Substitutions in an antibody Fv and their predicted effects on binding

The target is a dinitrogenase iron-molybdenum cofactor biosynthesis domain-containing protein.

Target sequence: MRPTIVLLSPPQDHQRIAMRIQNAGIYTQGATSDRLDRGEYRFGVDTSEGVLRGFDKDELDEISHRFDGGFQAILLEYSGVRCIRGLLRAILQGASGLLDTNYGELVEYEEVLARFLREPLWDWRSTAAG

Starting Fv, numbered sequentially along its heavy (H:) and light (L:) chains: VH: QVQLQESGPGLVKPSETLSLTCTVSGFFGHRIQLHWVRQAPGKGLEWLGVILDPDITIYNTPFTSRLTISVDTSKNQFSLKLSSVTAADTAVYYCARSAFRIITHWGQGTLVTVSS VL: EIVLTQSPDFQSVTPKEKVTITCRASQSSSKYFHWYQQKPDQSPKLLIKHITELHSGIPSRFSGSGSGTDFTLTINSLEAEDAATYYCQQNRRWSFTFGQGTKLEIK

Co-folded model of the target and the binder:
Amino acid sequence: MRPTIVLLSPPQDHQRIAMRIQNAGIYTQGATSDRLDRGEYRFGVDTSEGVLRGFDKDELDEISHRFDGGFQAILLEYSGVRCIRGLLRAILQGASGLLDTNYGELVEYEEVLARFLREPLWDWRSTAAG
Amino acid sequence: QVQLQESGPGLVKPSETLSLTCTVSGFFGHRIQLHWVRQAPGKGLEWLGVILDPDITIYNTPFTSRLTISVDTSKNQFSLKLSSVTAADTAVYYCARSAFRIITHWGQGTLVTVSS
Amino acid sequence: EIVLTQSPDFQSVTPKEKVTITCRASQSSSKYFHWYQQKPDQSPKLLIKHITELHSGIPSRFSGSGSGTDFTLTINSLEAEDAATYYCQQNRRWSFTFGQGTKLEIK
């Protein structure tokens, strides 16, 4: 099973990020999810409204307190934080929203990018990355 | 939506292993953040650990040598094993679930007594 | 590890009274600070999250405040059903700790 993250963005930023993903490499539409091939790395991509149905009520309550208006979700399936760093740096620059690490953190995109610079070994799947 | 129920023996002999199971029902989301918390009689709450996926567990430091938390996603169950118990391990044991590290759901708790 | 110290340990209270419970952290937990209520023979219940945010379904007579290392739970007009033990809790990173608890009893 490959790990996943979720990008949570206001609608305008969601549309911008979705387009950036499609342009970040070789993008192939699929029946259940899309695929992005970027260099030697392959990512699963789900931009459908169905991504939010994977969150329970308490999770949605926490997320909604962080947004003034609505938000939309993109699920990214990846092989490891080192392979997704380059993609995130390419697609999150200048956008607003939250990265859900799936390991208990909601991190603002600006902080994600800053933390990659400040902590080159940061891996949200590792307890030592703090 | 999420419901948690602890089960297991209520009495364990000293030096043996305390073993509990928590059955999770209702909507679970796509994230695992399942905790064990205990409360000795008349005392406060003590966090034992959390399991984030089958391969990633985090234990409270005093318990790292004795505690194992595991999950079976096919059965919607997770478990606690605490080895080499003493009377100090007598407590009500709660399983719990968190959303973004905030514990929002608790089981009813089960009393485990460590006694000869 | 962040140690949480509550005050008082116990308080005998009268309905309609304003009740204040304090919690001091050994170092800042930032916004990762919460309050739980535990009534006799019941599981704990989330009361306030992120210092000041009432959890869904919690009466507005409860409020939380504080910053840095000093935090306060206030019950503005105590009701008999509020007789319980109250715990502060922090979870900076994956290090979860609870205060020792404050028991409120009705006079």
């Amino acid at each position: 099973m490959r790990p996943t993250i979720v990008l949570l963005s206001p609608p305008q930023d969601h549309q911008r990020i979705a387009m950036r993903i499609q342009n970040a490499g070789i993008y192939t539409q699929g029946a259940t999810s899309d695929r992005l091939d970027r260099g030697e790395y392959r990512f699963g991509v789900d931009t459908s409204e169905g991504v939010l149905r994977g969150f329970d009520k308490d999770e949605l309550d926490e997320i909604s307190h962080r947004f003034d208006g609505g938000f939309q979700a993109i699920l990214l399936e990846y092989s490891g934080v080192r392979c997704i760093r380059g993609l995130l740096r390419a697609i999150l620059q200048g956008a607003s929203g939250l990265l859900d690490t799936n390991y208990g953190e909601l991190v603002e995109y600006e902080e994600v990018l800053a933390r990659f610079l400040r902590e080159p070994l940061w891996d949200w799947r590792s307890t030592a990355a703090g | 939506q999420v419901q948690l129920q602890e089960s297991g023996p209520g009495l364990v002999k000293p030096s043996e292993t305390l073993s509990l199971t928590c059955t999770v029902s209702g909507f679970f989301g796509h994230r695992i953040q399942l905790h064990w918390v205990r409360q000795a009689p008349g005392k406060g709450l003590e966090w034992l650990g959390v399991i984030l996926d089958p391969d990633i567990t985090i234990y409270n430091t005093p318990f790292t040598s004795r505690l194992t938390i595991s999950v079976d996603t096919s059965k919607n169950q997770f478990s606690l094993k605490l080895s080499s118990v003493t009377a100090a391990d007598t407590a009500v044991y709660y399983c719990a679930r968190s959303a973004f590290r905030i514990i929002t759901h608790w089981g009813q708790g089960t009393l485990v007594t460590v006694s000869s | 590890e962040i140690v949480l110290t509550q005050s008082p340990d116990f308080q005998s209270v009268t309905p309609k009274e304003k009740v204040t419970i304090t919690c001091r952290a050994s170092q800042s937990s930032s916004k990762y600070f919460h309050w739980y209520q535990q009534k006799p023979d019941q599981s704990p219940k989330l009361l306030i999250k992120h210092i000041t945010e009432l959890h869904s379904g919690i009466p507005s007579r409860f409020s939380g405040s504080g910053s840095g290392t000093d935090f306060t739970l206030t019950i503005n007009s105590l009701e008999a059903e509020d007789a319980a033990t109250y715990y502060c809790q922090q979870n900076r990173r994956w290090s979860f700790t609870f205060g020792q608890g404050t028991k409120l009893e009705i006079k």

Every structure and effect on binding described here is a computed best guess, not a measurement.

1. The first candidate pairs A to I at position H:99 with K to F at position L:49. H:A99 rests against target D58 and E59, while L:K49 forms a salt bridge with target E62. The prediction reads: probably a far worse binder than the starting design, which remains the incumbent. Isoleucine also reaches E62, but phenylalanine finds no stable partner, and H:T104 loses its hydrogen bond to target D58. Either the lost charge pair or crowding at H:99 could be responsible.

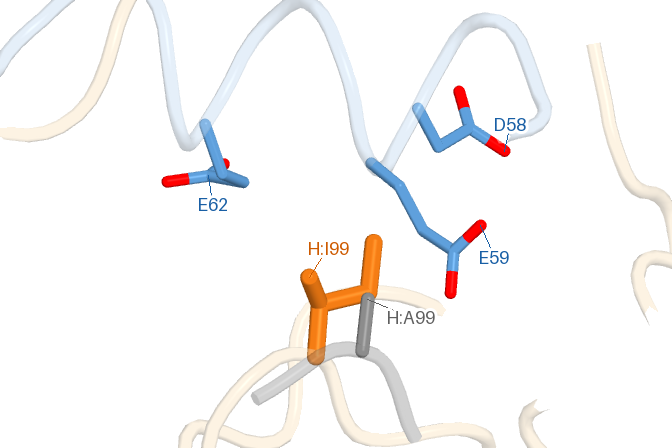
A to I at position H:99, with the old side chain gray, the new one orange, and target D58, E59 and E62 blue. These views use one predicted model apiece and draw its polar contacts as dashes; the text goes by what most predictions agree on, which may be fewer bonds.

2. Next come F to W at position H:27 and R to E at position H:97. H:F27 lies against target G54, F55 and D56, and H:R97 makes salt bridges with target D56 and E59. In the model, this variant behaves as a severely compromised binder. Its placement is too uncertain for contacts to be read. An acid facing acids would plausibly be repelled, though the larger ring may contribute too.

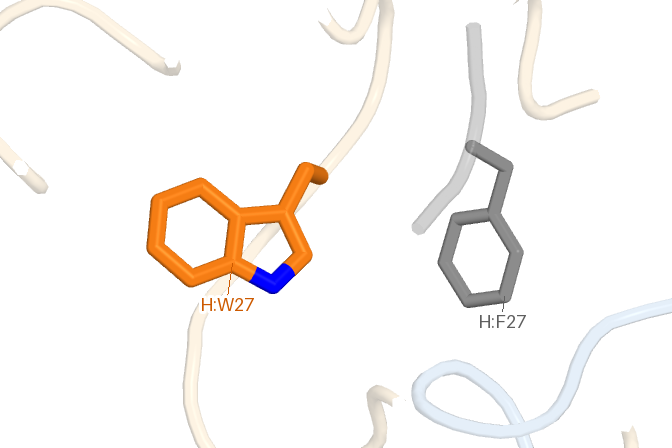
F to W at position H:27, with the old binder overlaid on the new pose and no target residue near enough to draw.

3. This candidate combines D to W at position H:53 with F to E at position H:100. H:D53 hydrogen-bonds to target Y103, and H:F100 nestles among target E59, E62, I63, D100 and L106. Grafting the pair onto the incumbent is predicted to loosen its grip greatly. The binder shifts, with tryptophan reaching target M1 and R2. Glutamate still touches L106 but sits near the negative charges of E62 and D100, a likely penalty that cannot be separated from the tryptophan's effect.

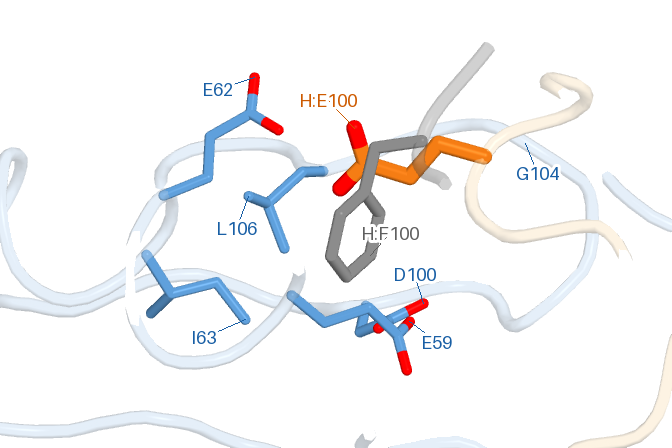
F to E at position H:100, with target E59, E62, I63, D100, G104 and L106.

4. Here F to T at position H:100 accompanies K to Y at position L:49, replacing the ring beside target I63 and L106 and the lysine paired with target E62. The computed effect on binding is strongly detrimental. No reliable binding geometry emerges. Threonine is probably too small to replace the ring, and tyrosine cannot supply lysine's charge, so either could matter.

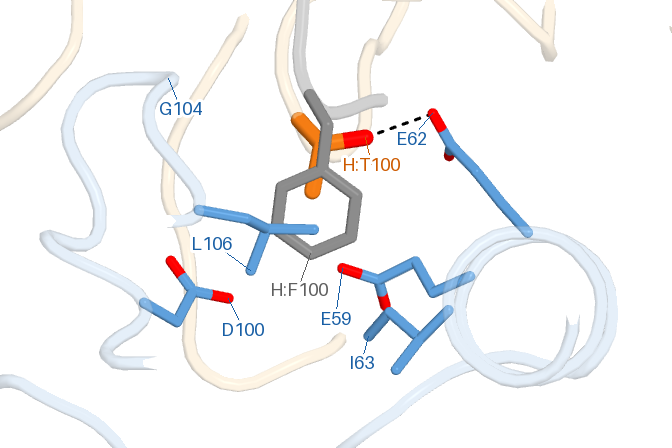
F to T at position H:100, with target E59, E62, I63, D100, G104 and L106.

5. The substitutions are Q to E at position H:33 and E to I at position L:53. H:Q33 only grazes target G104, while L:E53 sits near the like charge of target E62. The predicted binding outlook is positive, and this candidate becomes the incumbent. H:E33 still just brushes G104, and L:I53 lightly meets target H65. Relief of repulsion is a reasonable explanation, although neither substitution is tested alone.

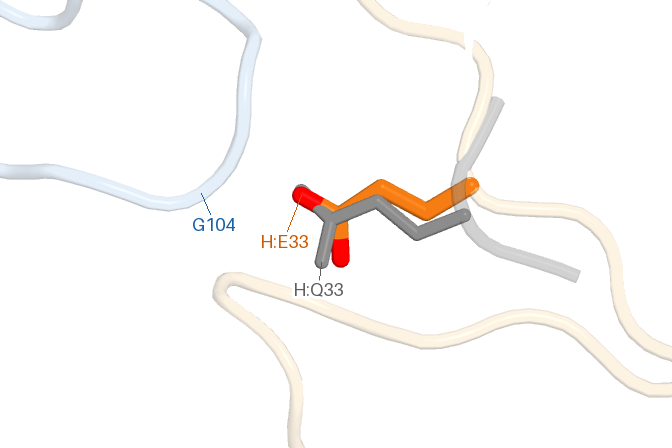
Q to E at position H:33, with target G104.

6. R to K at position H:97 alters the CDR-H3 residue that bridges target D56 and E59. By the prediction, it probably makes little difference to binding, and the incumbent stays. Lysine keeps the salt bridge to D56 but not to E59; elsewhere, H:D53 and H:I56 let go of target R125. A positive charge near D56 may be enough at this position.

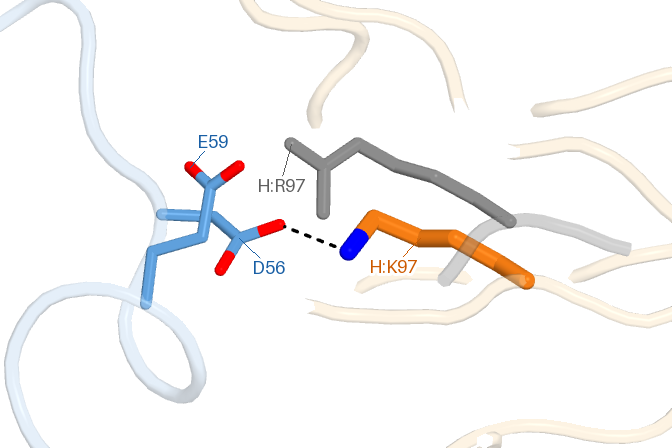
R to K at position H:97, with target D56 and E59.

7. R to F at position H:97 exchanges the same partner of target D56 and E59 for an aromatic ring. The computed verdict: probably a worse binder, so arginine is kept. Phenylalanine lies against both acids without pairing with their charges. The H:D53 bridge to target R125 also goes, but lysine lost that without apparent cost, which points to the missing charge as the cause.

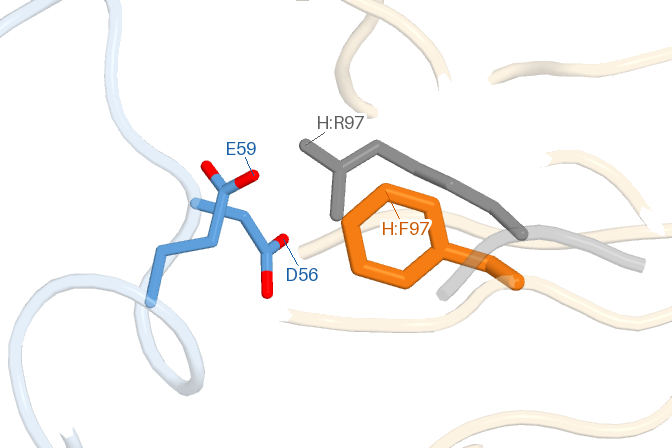
R to F at position H:97, with target D56 and E59.

8. This candidate joins L to Y at position H:52 with K to A at position L:49. H:L52 leans on target Y103, and the incumbent's L:K49 bridges target D61 and E62. The variant is modelled as a compromised binder and is set aside. Tyrosine still meets Y103, but alanine scarcely reaches E62, the pose moves, and H:D53 loses its bonds to target Y103 and R125. Losing lysine is a plausible cause, as is the added bulk at H:52.

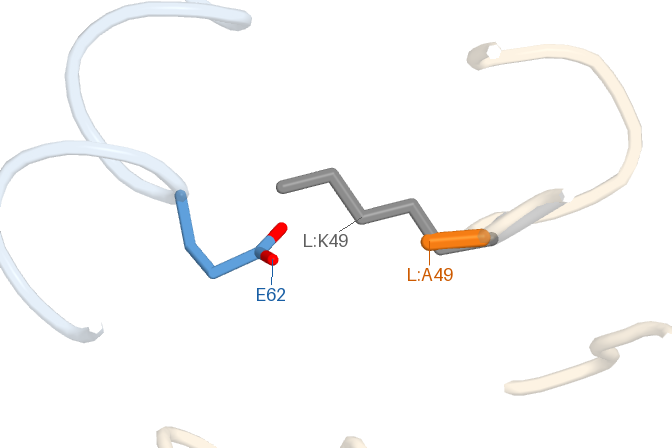
K to A at position L:49 beside target E62, with the old binder overlaid on the new pose.

9. H to N at position L:50 replaces a histidine that hydrogen-bonds to target E62. Grafting it onto the incumbent leaves the predicted grip about the same, and it is not carried forward. Asparagine makes only glancing contact with E62, and H:R101 loses its hydrogen bond to the backbone of target G104. Neither bond appears essential, perhaps because water can take their place.

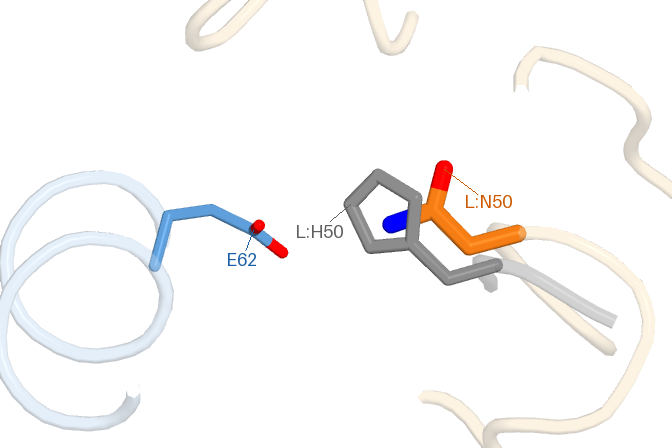
H to N at position L:50, with target E62.

10. H to L at position H:30 changes a CDR-H1 residue that skims target T4, G54 and N102. The expected effect on binding is neutral, so histidine stays. Leucine just brushes G54. Elsewhere, H:I58 gains packing against target A128 and A129, while H:D53 and H:R101 lose their polar links to target R125 and G104. These changes may offset one another.

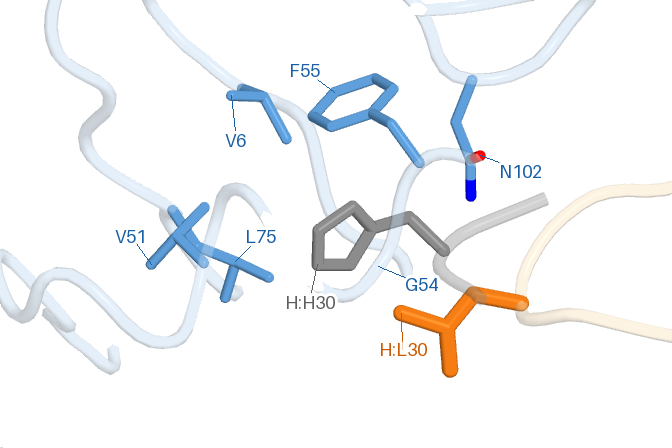
H to L at position H:30, with target V6, V51, G54, F55, L75 and N102.

11. D to E at position H:55 lengthens a CDR-H2 acid that has no persistent contact with the target. The modelled binding outlook is positive, making this the new incumbent. Glutamate just reaches target R125, and H:F27 regains contact with target G54. The extra methylene may bring the negative charge nearer the arginine, though so light a contact explains the gain only partly.

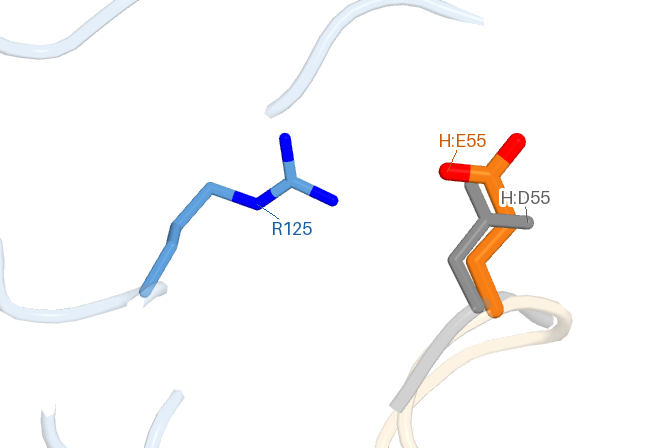
D to E at position H:55, with target R125.

12. Now R to I at position H:31 comes with L to M at position H:52. H:R31 forms salt bridges with target E59 and D100, and H:L52 rests on target Y103. The pair is predicted to impair binding severely, and the incumbent stands. Methionine preserves the Y103 contact, whereas isoleucine only grazes target E59 and N102, and H:H30 loses its hold on target V51 and G54. The missing arginine is the likelier cause, though it is not isolated.

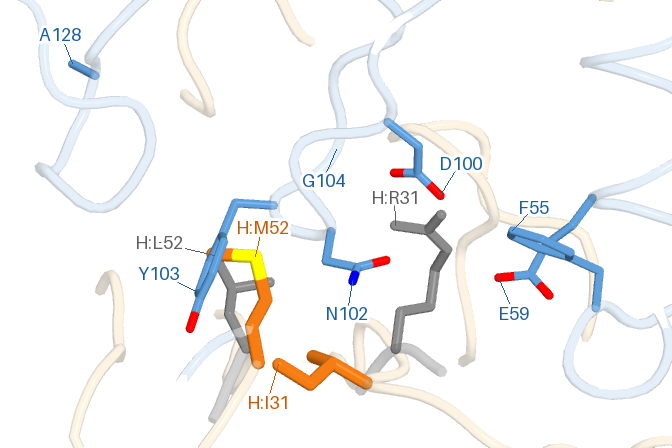
R to I at position H:31 and L to M at position H:52, with target residues including E59, D100, N102 and Y103.

13. This candidate carries I to L at position H:56 and S to V at position L:29. H:I56 sits against target Y103, R125 and A129, while L:S29 has no lasting target contact. The prediction reads: probably a better binder, and both substitutions enter the incumbent. Leucine keeps the same partners, valine remains unengaged, and the H:H30 backbone gains a hydrogen bond to target N102. Leucine's branching may fit better, but the contacts do not settle the reason.

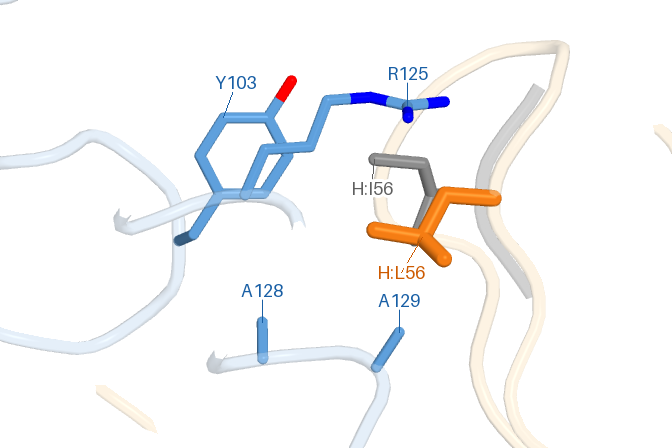
I to L at position H:56, with target Y103, R125, A128 and A129.

14. R to P at position H:31 is combined with D to E at position H:53. H:R31 bridges target E59 and D100, while H:D53 hydrogen-bonds to target Y103 and pairs with target R125. The variant is predicted to behave as a weaker binder and is not kept. Proline touches target N102 but forms no salt bridges, and glutamate holds Y103 without the R125 bridge. Lost charge pairing or proline's constraint on the loop could account for this.

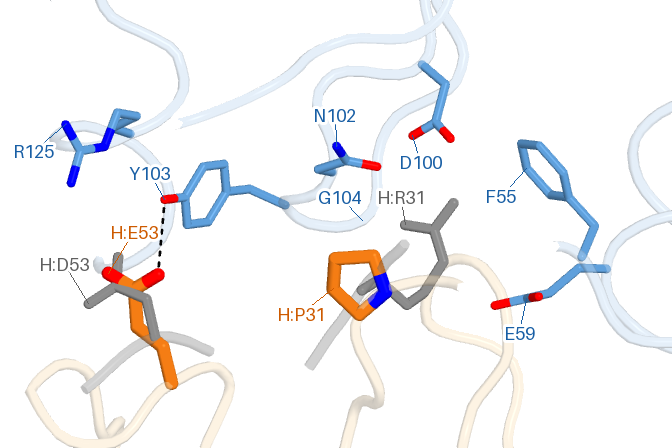
R to P at position H:31 and D to E at position H:53, with target residues including E59, D100, N102, Y103 and R125.

The best design overall is candidate 13, predicted to bind far better than the start. Its accumulated substitutions give H:E33, H:E55, H:L56, L:V29 and L:I53.

Final sequence: VH: QVQLQESGPGLVKPSETLSLTCTVSGFFGHRIELHWVRQAPGKGLEWLGVILDPELTIYNTPFTSRLTISVDTSKNQFSLKLSSVTAADTAVYYCARSAFRIITHWGQGTLVTVSS VL: EIVLTQSPDFQSVTPKEKVTITCRASQSVSKYFHWYQQKPDQSPKLLIKHITILHSGIPSRFSGSGSGTDFTLTINSLEAEDAATYYCQQNRRWSFTFGQGTKLEIK

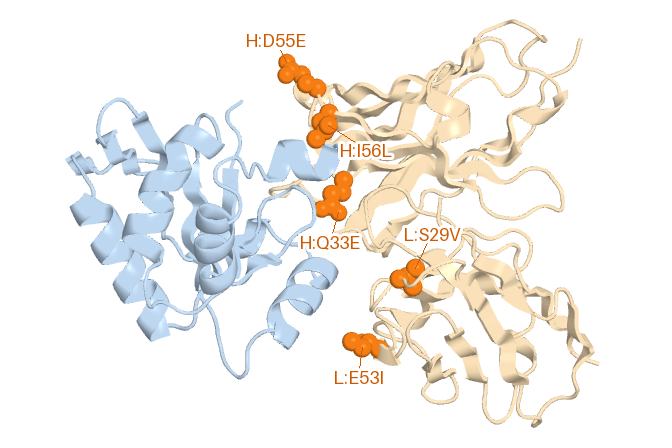
The whole final complex, with the target pale blue, the binder pale orange, and side chains that differ from the start as orange spheres.

The predictions favor a binder that meets this target's acidic surface with positive charges: arginine at H:31 for target E59 and D100, arginine or lysine at H:97 for target D56, and lysine at framework position L:49 for target D61 and E62. They also favor phenylalanine at H:100, reaching target I63 and L106, beside a small residue at H:99. Of these positions, only H:97 is tested alone.

Around target Y103 and R125, the favored CDR-H2 offers leucines at H:52 and H:56, aspartate at H:53 and glutamate at H:55. H:30 and L:50 each tolerate the replacement tried. The predictions argue against placing acids near target E62, shrinking the H:100 side chain, or trading the salt-bridging positive charges for neutral side chains, even ones that still touch the target.